# Exploring swaps in a minibinder for a BlaI/MecI/CopY regulator

The target is a BlaI/MecI/CopY family transcriptional regulator from Gammaproteobacteria.

Target sequence: MIDFMSLSDFELEVMQLFWVHKEASAPQIHKLIEQKRAVKYTTVKTIIDRLEKKHSLKRSRTEGRTIFYAPISEKQTVSTPLIKEFINKVFLGKSRPLAAHILEEEELTLEDIEYLETLLKERKKDLK

Starting binder sequence: SSLMLLVKKIMKKIYKKFMKRVEELAKELGDEKKAEELVEAGKKLMNNIFLAVFQAVALAEARREERRAARQ

Computed backbone of the complex, before any changes:
Amino acid sequence: MIDFMSLSDFELEVMQLFWVHKEASAPQIHKLIEQKRAVKYTTVKTIIDRLEKKHSLKRSRTEGRTIFYAPISEKQTVSTPLIKEFINKVFLGKSRPLAAHILEEEELTLEDIEYLETLLKERKKDLK
Amino acid sequence: SSLMLLVKKIMKKIYKKFMKRVEELAKELGDEKKAEELVEAGKKLMNNIFLAVFQAVALAEARREERRAARQ
Repeated sequence: MIDFMSLSDFELEVMQLFWVHKEASAPQIHKLIEQKRAVKYTTVKTIIDRLEKKHSLKRSRTEGRTIFYAPISEKQTVSTPLIKEFINKVFLGKSRPLAAHILEEEELTLEDIEYLETLLKERKKDLK
Repeated sequence: SSLMLLVKKIMKKIYKKFMKRVEELAKELGDEKKAEELVEAGKKLMNNIFLAVFQAVALAEARREERRAARQ
């Protein structure tokens, strides 16, 4: 069982790249992150090794001396309509009482709230 | 990635509140084994929801970046 609640912010950032690209090597992931910020190759490799150990990634193939990784695909036990309804209720404002309770918690900063407002305005425009 | 991190913050709060409720219901059960099974089922459910949410956010963000690049 993969425990996604245990992933660090950097581990989740790397997983995002693997979910989008479907298969990648450590050098490819390093190149993608370097486009946005400075990072050492060894740091990226360490994160990928941790993700493999946590069963978030598997080795999909080897090309010469280069190892490629892919996300471990688990069958969903939660139906797609339920997942969409959960996303809509929590993130797109259709479950305002729950979202309001979460946003009233002291763990979110004003900066986090302003950022969420910007993204929701952007999402609303994309739906038209 | 900024959107993913904010979603993670929100999902952590949802997880905490959901698991608190699950643990309260488990305490109302008269059977320790059934209580443990309920807690583990709750964790599994939330983990599967988080996987689906994080994957959906990652793909949506990638599609938005592709659309922005294409407009240039």

All structures and effects on binding here are computed rather than measured, reflecting how a structure prediction model judges the interface.

## 1. What does L51D do in the binder's second helix?

Prediction: Computed binding goes down. L51 rests against the target's F4 and W19, whereas the mutant cannot be placed with confidence. Burying a charge beside these aromatic rings is probably costly.

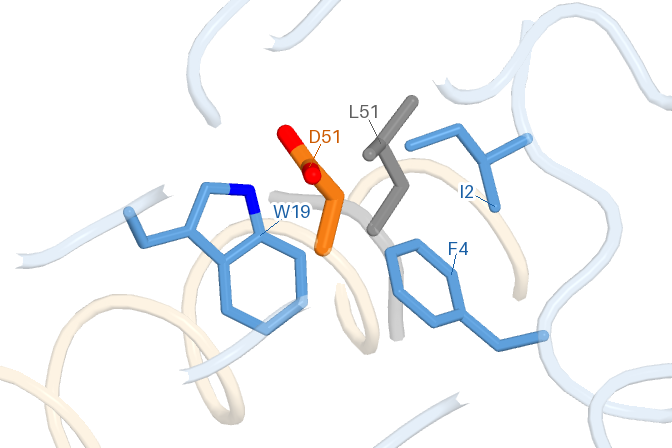
L51D near target I2, F4 and W19, with the old side chain gray, the new one orange and target residues blue. The close-ups each come from a single predicted structure, whose polar contacts are dashed; only those that persist from model to model count as bonds in the text.

## 2. How does V53W in the second helix fare?

Prediction: The swap is predicted to weaken binding. Valine touches target F91, while tryptophan meets target L98 instead and the binder shifts. The ring may be too large for the original fit.

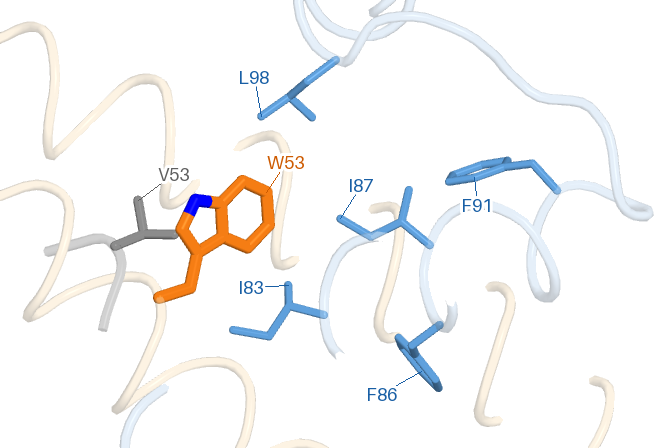
V53W with target I83, F86, I87, F91 and L98.

## 3. What comes of pairing L45I and F50M in the second helix?

Prediction: Predicted affinity increases, and both swaps carry forward. Position 45 stays against target V78, while position 50 moves from target M5 to F4. Flexible methionine may settle more easily than a rigid ring, though neither swap is tested alone.

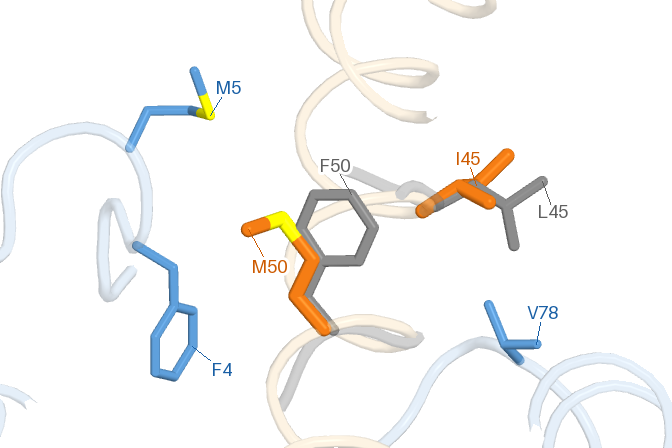
F50M and L45I with target F4, M5 and V78.

## 4. What follows from F54Y in the second helix?

Prediction: This swap is predicted to strengthen binding and joins the best design so far. Tyrosine keeps phenylalanine's contacts with target F4, L12 and W19, and its hydroxyl has no evident partner to explain the gain. Changes along the binder's first helix may contribute: I10, M11 and K13 pick up target L103, F86 and I102, respectively.

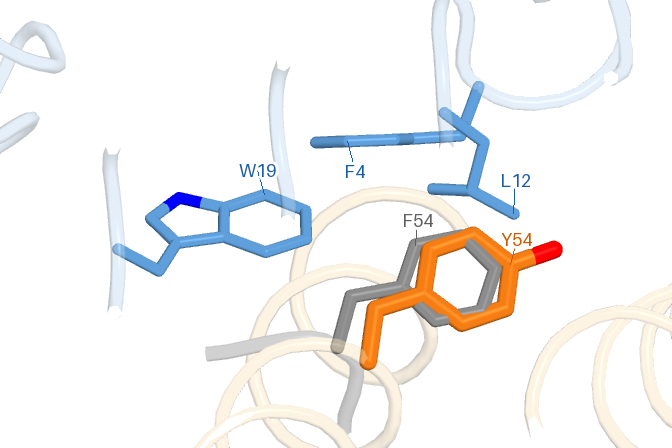
F54Y with target F4, L12 and W19.

## 5. What about K16E in the first helix with I49V in the second?

Prediction: Computed binding is about unchanged, and neither swap is kept. Position 16 lets go of target M5, and the smaller valine leaves target F86, only grazing V78 and I83. The lost contacts seem dispensable in this combination.

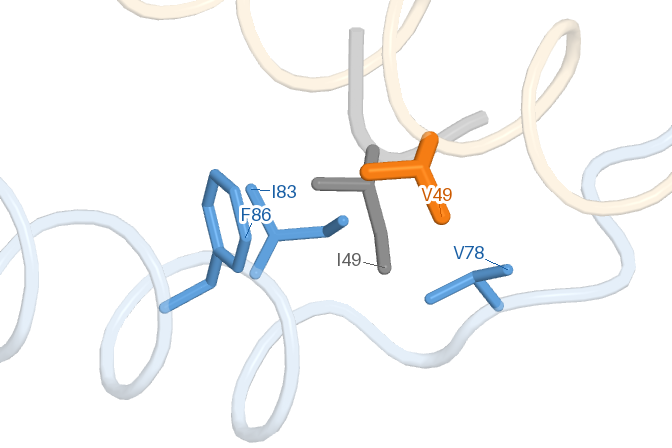
I49V with target V78, I83 and F86.

## 6. How do N48S and A56G act in the second helix?

Prediction: Predicted affinity holds roughly steady, so the pair is set aside. Serine gives up asparagine's hydrogen bond to target T77 and its contact with V78, while glycine loses a faint touch on target R123. The binder shifts, and new contacts with target F86 and V90 may offset the losses.

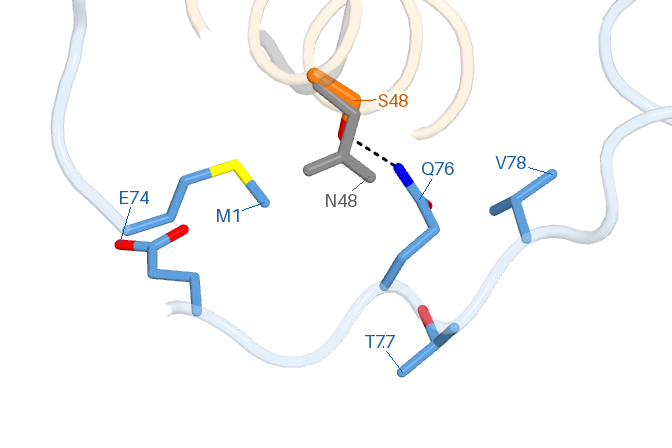
N48S with target Q76, T77 and V78.

## 7. What does S1N do at the binder's N-terminus?

Prediction: Computed binding stays much the same, and serine remains. Asparagine forms a hydrogen bond to target Q16, which serine only brushes. At a chain end, such a bond may gain little over bonding with water.

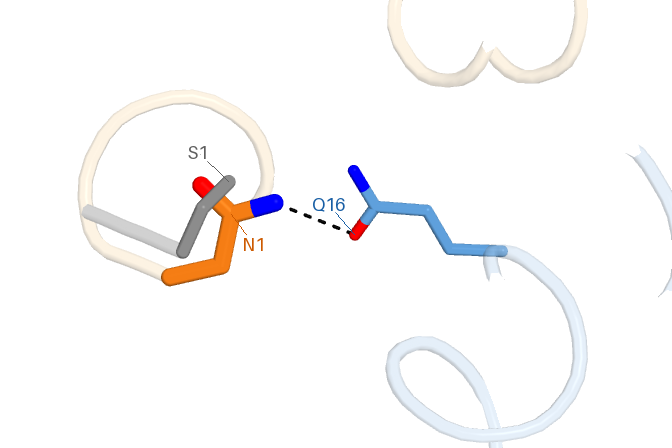
S1N with target Q16.

## 8. What happens with V7F in the first helix and R63Y in the second?

Prediction: The pair is predicted to diminish binding sharply. V7 sits against target L116, but phenylalanine merely skims target L119. Tyrosine removes both arginine's salt bridge to target D126 and its possible repulsion from target R123, finding no steady partner. Poor fit, the lost charge or both could be responsible.

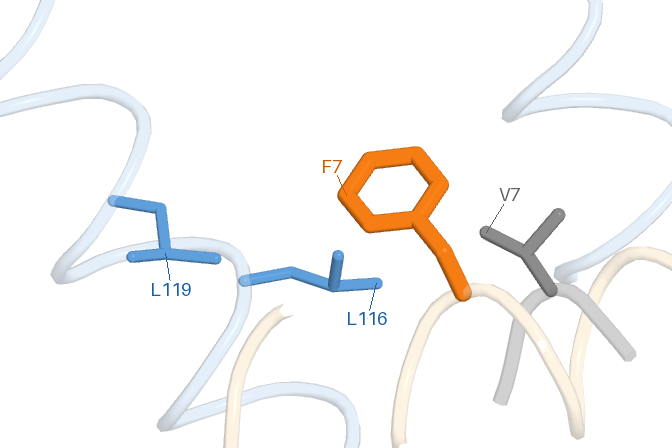
V7F with target L116 and L119.

## 9. How does the second helix take N48F and A62L?

Prediction: Predicted affinity decreases greatly. Phenylalanine trades the hydrogen bond to target T77 and contact with V78 for target Q76 and I83, while position 62 stays on target V20. The added bulk may displace the binder, which shifts and loses first-helix contacts, including that of its I14 with target F86.

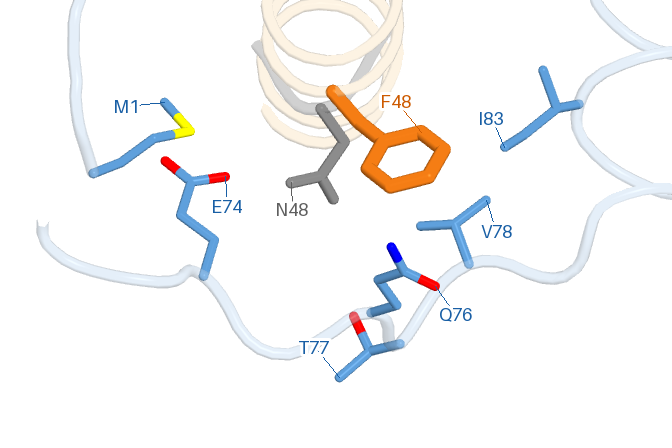
N48F with target Q76, T77, V78 and I83.

## 10. What results from I10V in the first helix and A52G in the second?

Prediction: Computed binding is essentially level, and the swaps are not adopted. Position 10 moves from target F91 and L103 to H101 and I102, and glycine loses alanine's contact with target I83. In the shifted pose, binder F18 reaches target F86 and V90, perhaps compensating.

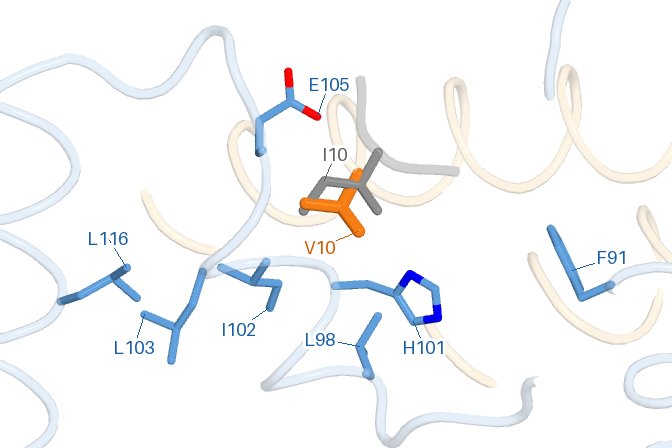
I10V with target F91, H101, I102 and L103.

## 11. What is the effect of V7Y in the first helix?

Prediction: Computed binding goes down. Tyrosine lies against target F91 instead of L116, and the binder's neighboring L6 loses target D112 and L116. Together with the mutant containing V7F, this suggests that position 7 accommodates aromatic rings poorly.

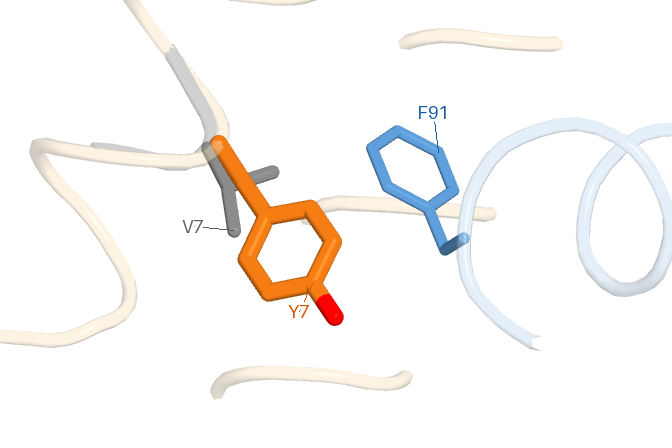
V7Y with target F91, the old binder overlaid on the new pose.

## 12. How do M11I in the first helix and R64N in the second fare?

Prediction: Together they are predicted to weaken binding. Methionine reaches target F86 and F91, whereas branched isoleucine makes no lasting contact. Asparagine loses arginine's hydrogen bond to target Y115 and its contact with L119. Reach may matter at either position.

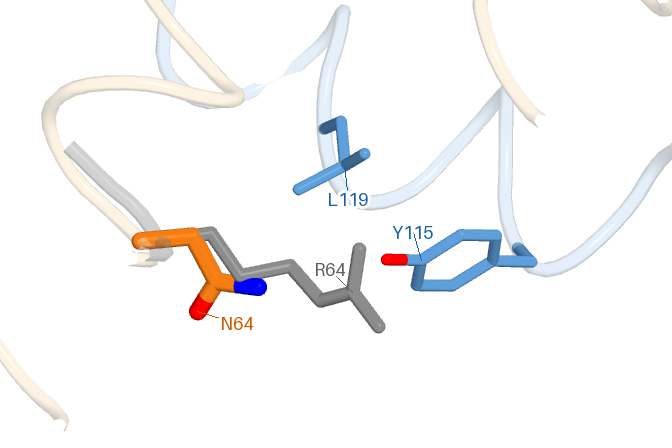
R64N with target Y115 and L119.

## 13. What if L3I in the first helix accompanies E61L in the second?

Prediction: Predicted affinity decreases. L3 nestles among target Y115, L116 and L119, but isoleucine only grazes target L120, and the binder shifts. Position 61 makes glancing contacts before and after, so the changed branching at position 3 is a plausible, though unisolated, cause.

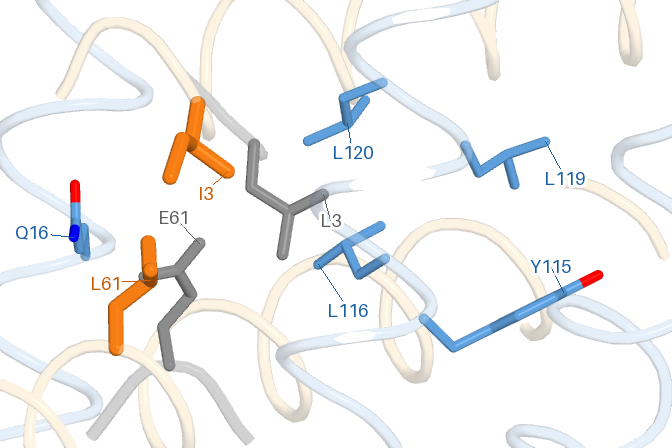
L3I and E61L with target Q16, Y115, L116, L119 and L120.

## 14. What do M4L and L6N do in the first helix?

Prediction: These swaps are predicted to diminish binding. Position 4 still meets target L12 and Q16, but position 6 loses target L108, D112 and L116 as the pose changes. Polar asparagine probably suits that leucine-lined patch poorly, although M4L may contribute too.

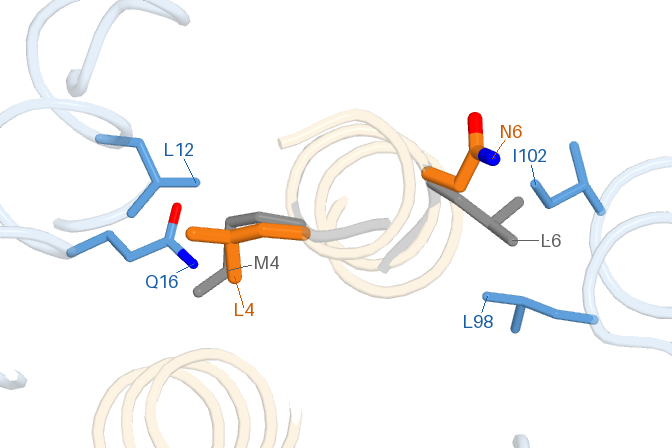
L6N and M4L with target L12, Q16, L98 and I102, the old binder overlaid on the new pose.

## 15. What comes of N48S with L59F in the second helix?

Prediction: Computed binding goes up, and both swaps enter the best design so far. Serine keeps contact with target V78 without the hydrogen bond to T77. Phenylalanine lies against target W19 and V20, which leucine scarcely reaches. Covering this hydrophobic surface may explain the gain, especially as the earlier pair containing N48S is neutral, but L59F is not tested alone.

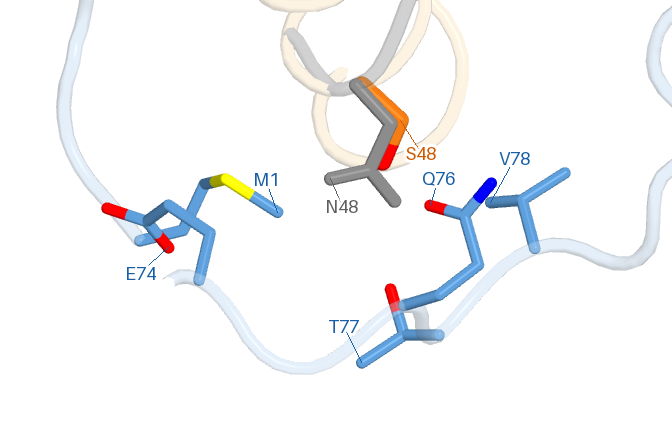
N48S with target M1, E74, Q76, T77 and V78.

## 16. What about L6E in the first helix with E61L in the second?

Prediction: The combination is predicted to weaken binding. Position 6 again loses target L108, D112 and L116, possibly because glutamate is ill suited to both the leucines and the acidic aspartate. Leucine at 61 also cannot make the hydrogen bond that E61 now forms with target Q16, so either swap could contribute.

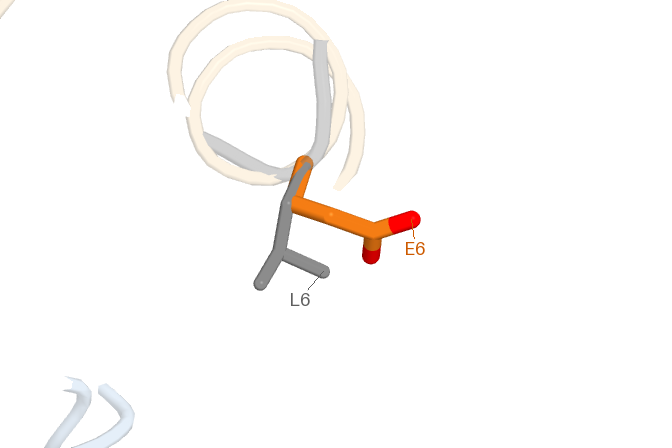
L6E with the old binder overlaid on the new pose and no target residue near enough to draw.

## 17. How do S1M at the N-terminus and Q55A in the second helix play out?

Prediction: Computed binding goes down steeply. Methionine exchanges serine's light touch on target Q16 for a backbone hydrogen bond with target Y115. Alanine hardly reaches target W19, against which glutamine rests. Uncovering part of that ring may be costly, but the two effects cannot be separated.

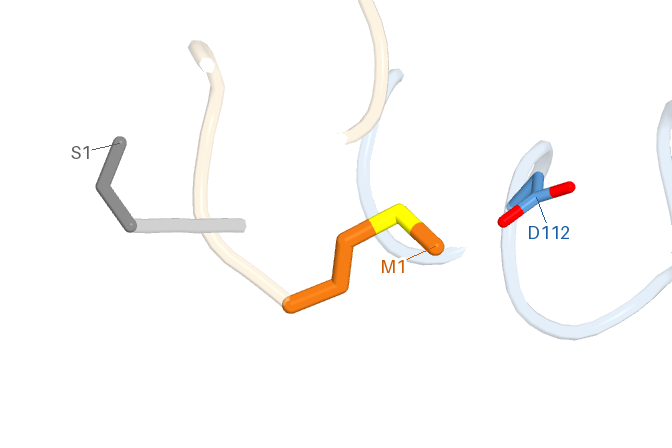
S1M with target D112, the old binder overlaid on the new pose.

## 18. What does Y54L do in the second helix?

Prediction: Predicted affinity decreases markedly. Leucine retains target L12 and W19 but loses F4, and the binder shifts. Both phenylalanine and tyrosine can span all three, suggesting that this position needs the reach of an aromatic ring.

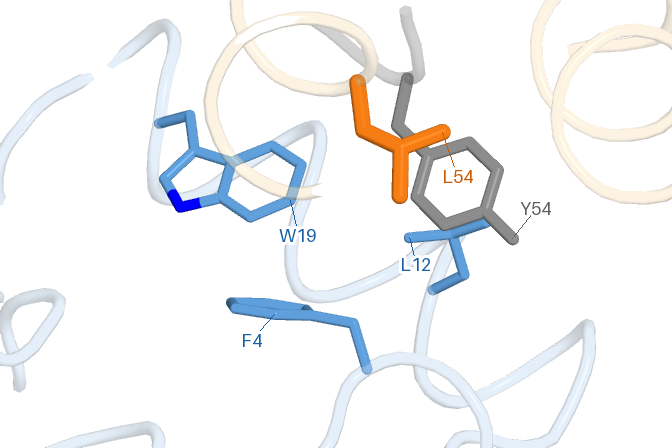
Y54L with target F4, L12 and W19.

## Which design comes out best overall?

Mutant 15, carrying L45I, N48S, F50M, F54Y and L59F, is predicted to bind far more strongly than the starting design, and its interface is modelled with confidence.

Final sequence: SSLMLLVKKIMKKIYKKFMKRVEELAKELGDEKKAEELVEAGKKIMNSIMLAVYQAVAFAEARREERRAARQ

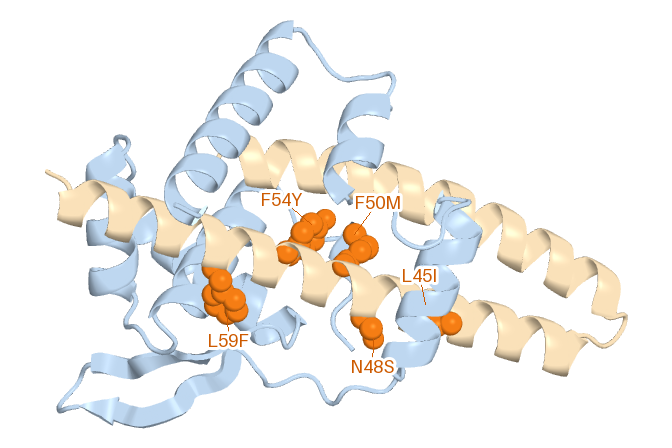
The whole final complex, with the target pale blue, the binder pale orange and side chains that differ from the start as orange spheres.

## What does this target want from a binder?

The predictions favor broad coverage of the target's hydrophobic F4, L12, W19 and V20. The binder's second helix supplies it with leucine at 51 and an aromatic ring at 54, preferably tyrosine. Paired swaps also support, less directly, methionine at 50, glutamine at 55 and phenylalanine at 59, with isoleucine at 45 and serine at 48 beside target V78.

On the binder's first helix, they favor leucines at 3 and 6 and a compact valine at 7, facing the region around target L108, Y115 and L116, although the evidence for the leucines also comes from pairs.

The predictions argue against aspartate at binder position 51, leucine at 54, large rings at 7 or 53 and, more tentatively, polar or acidic side chains at 6. Overall, they favor well-fitted hydrophobic contact over sheer bulk or an extra hydrogen bond at the chain end.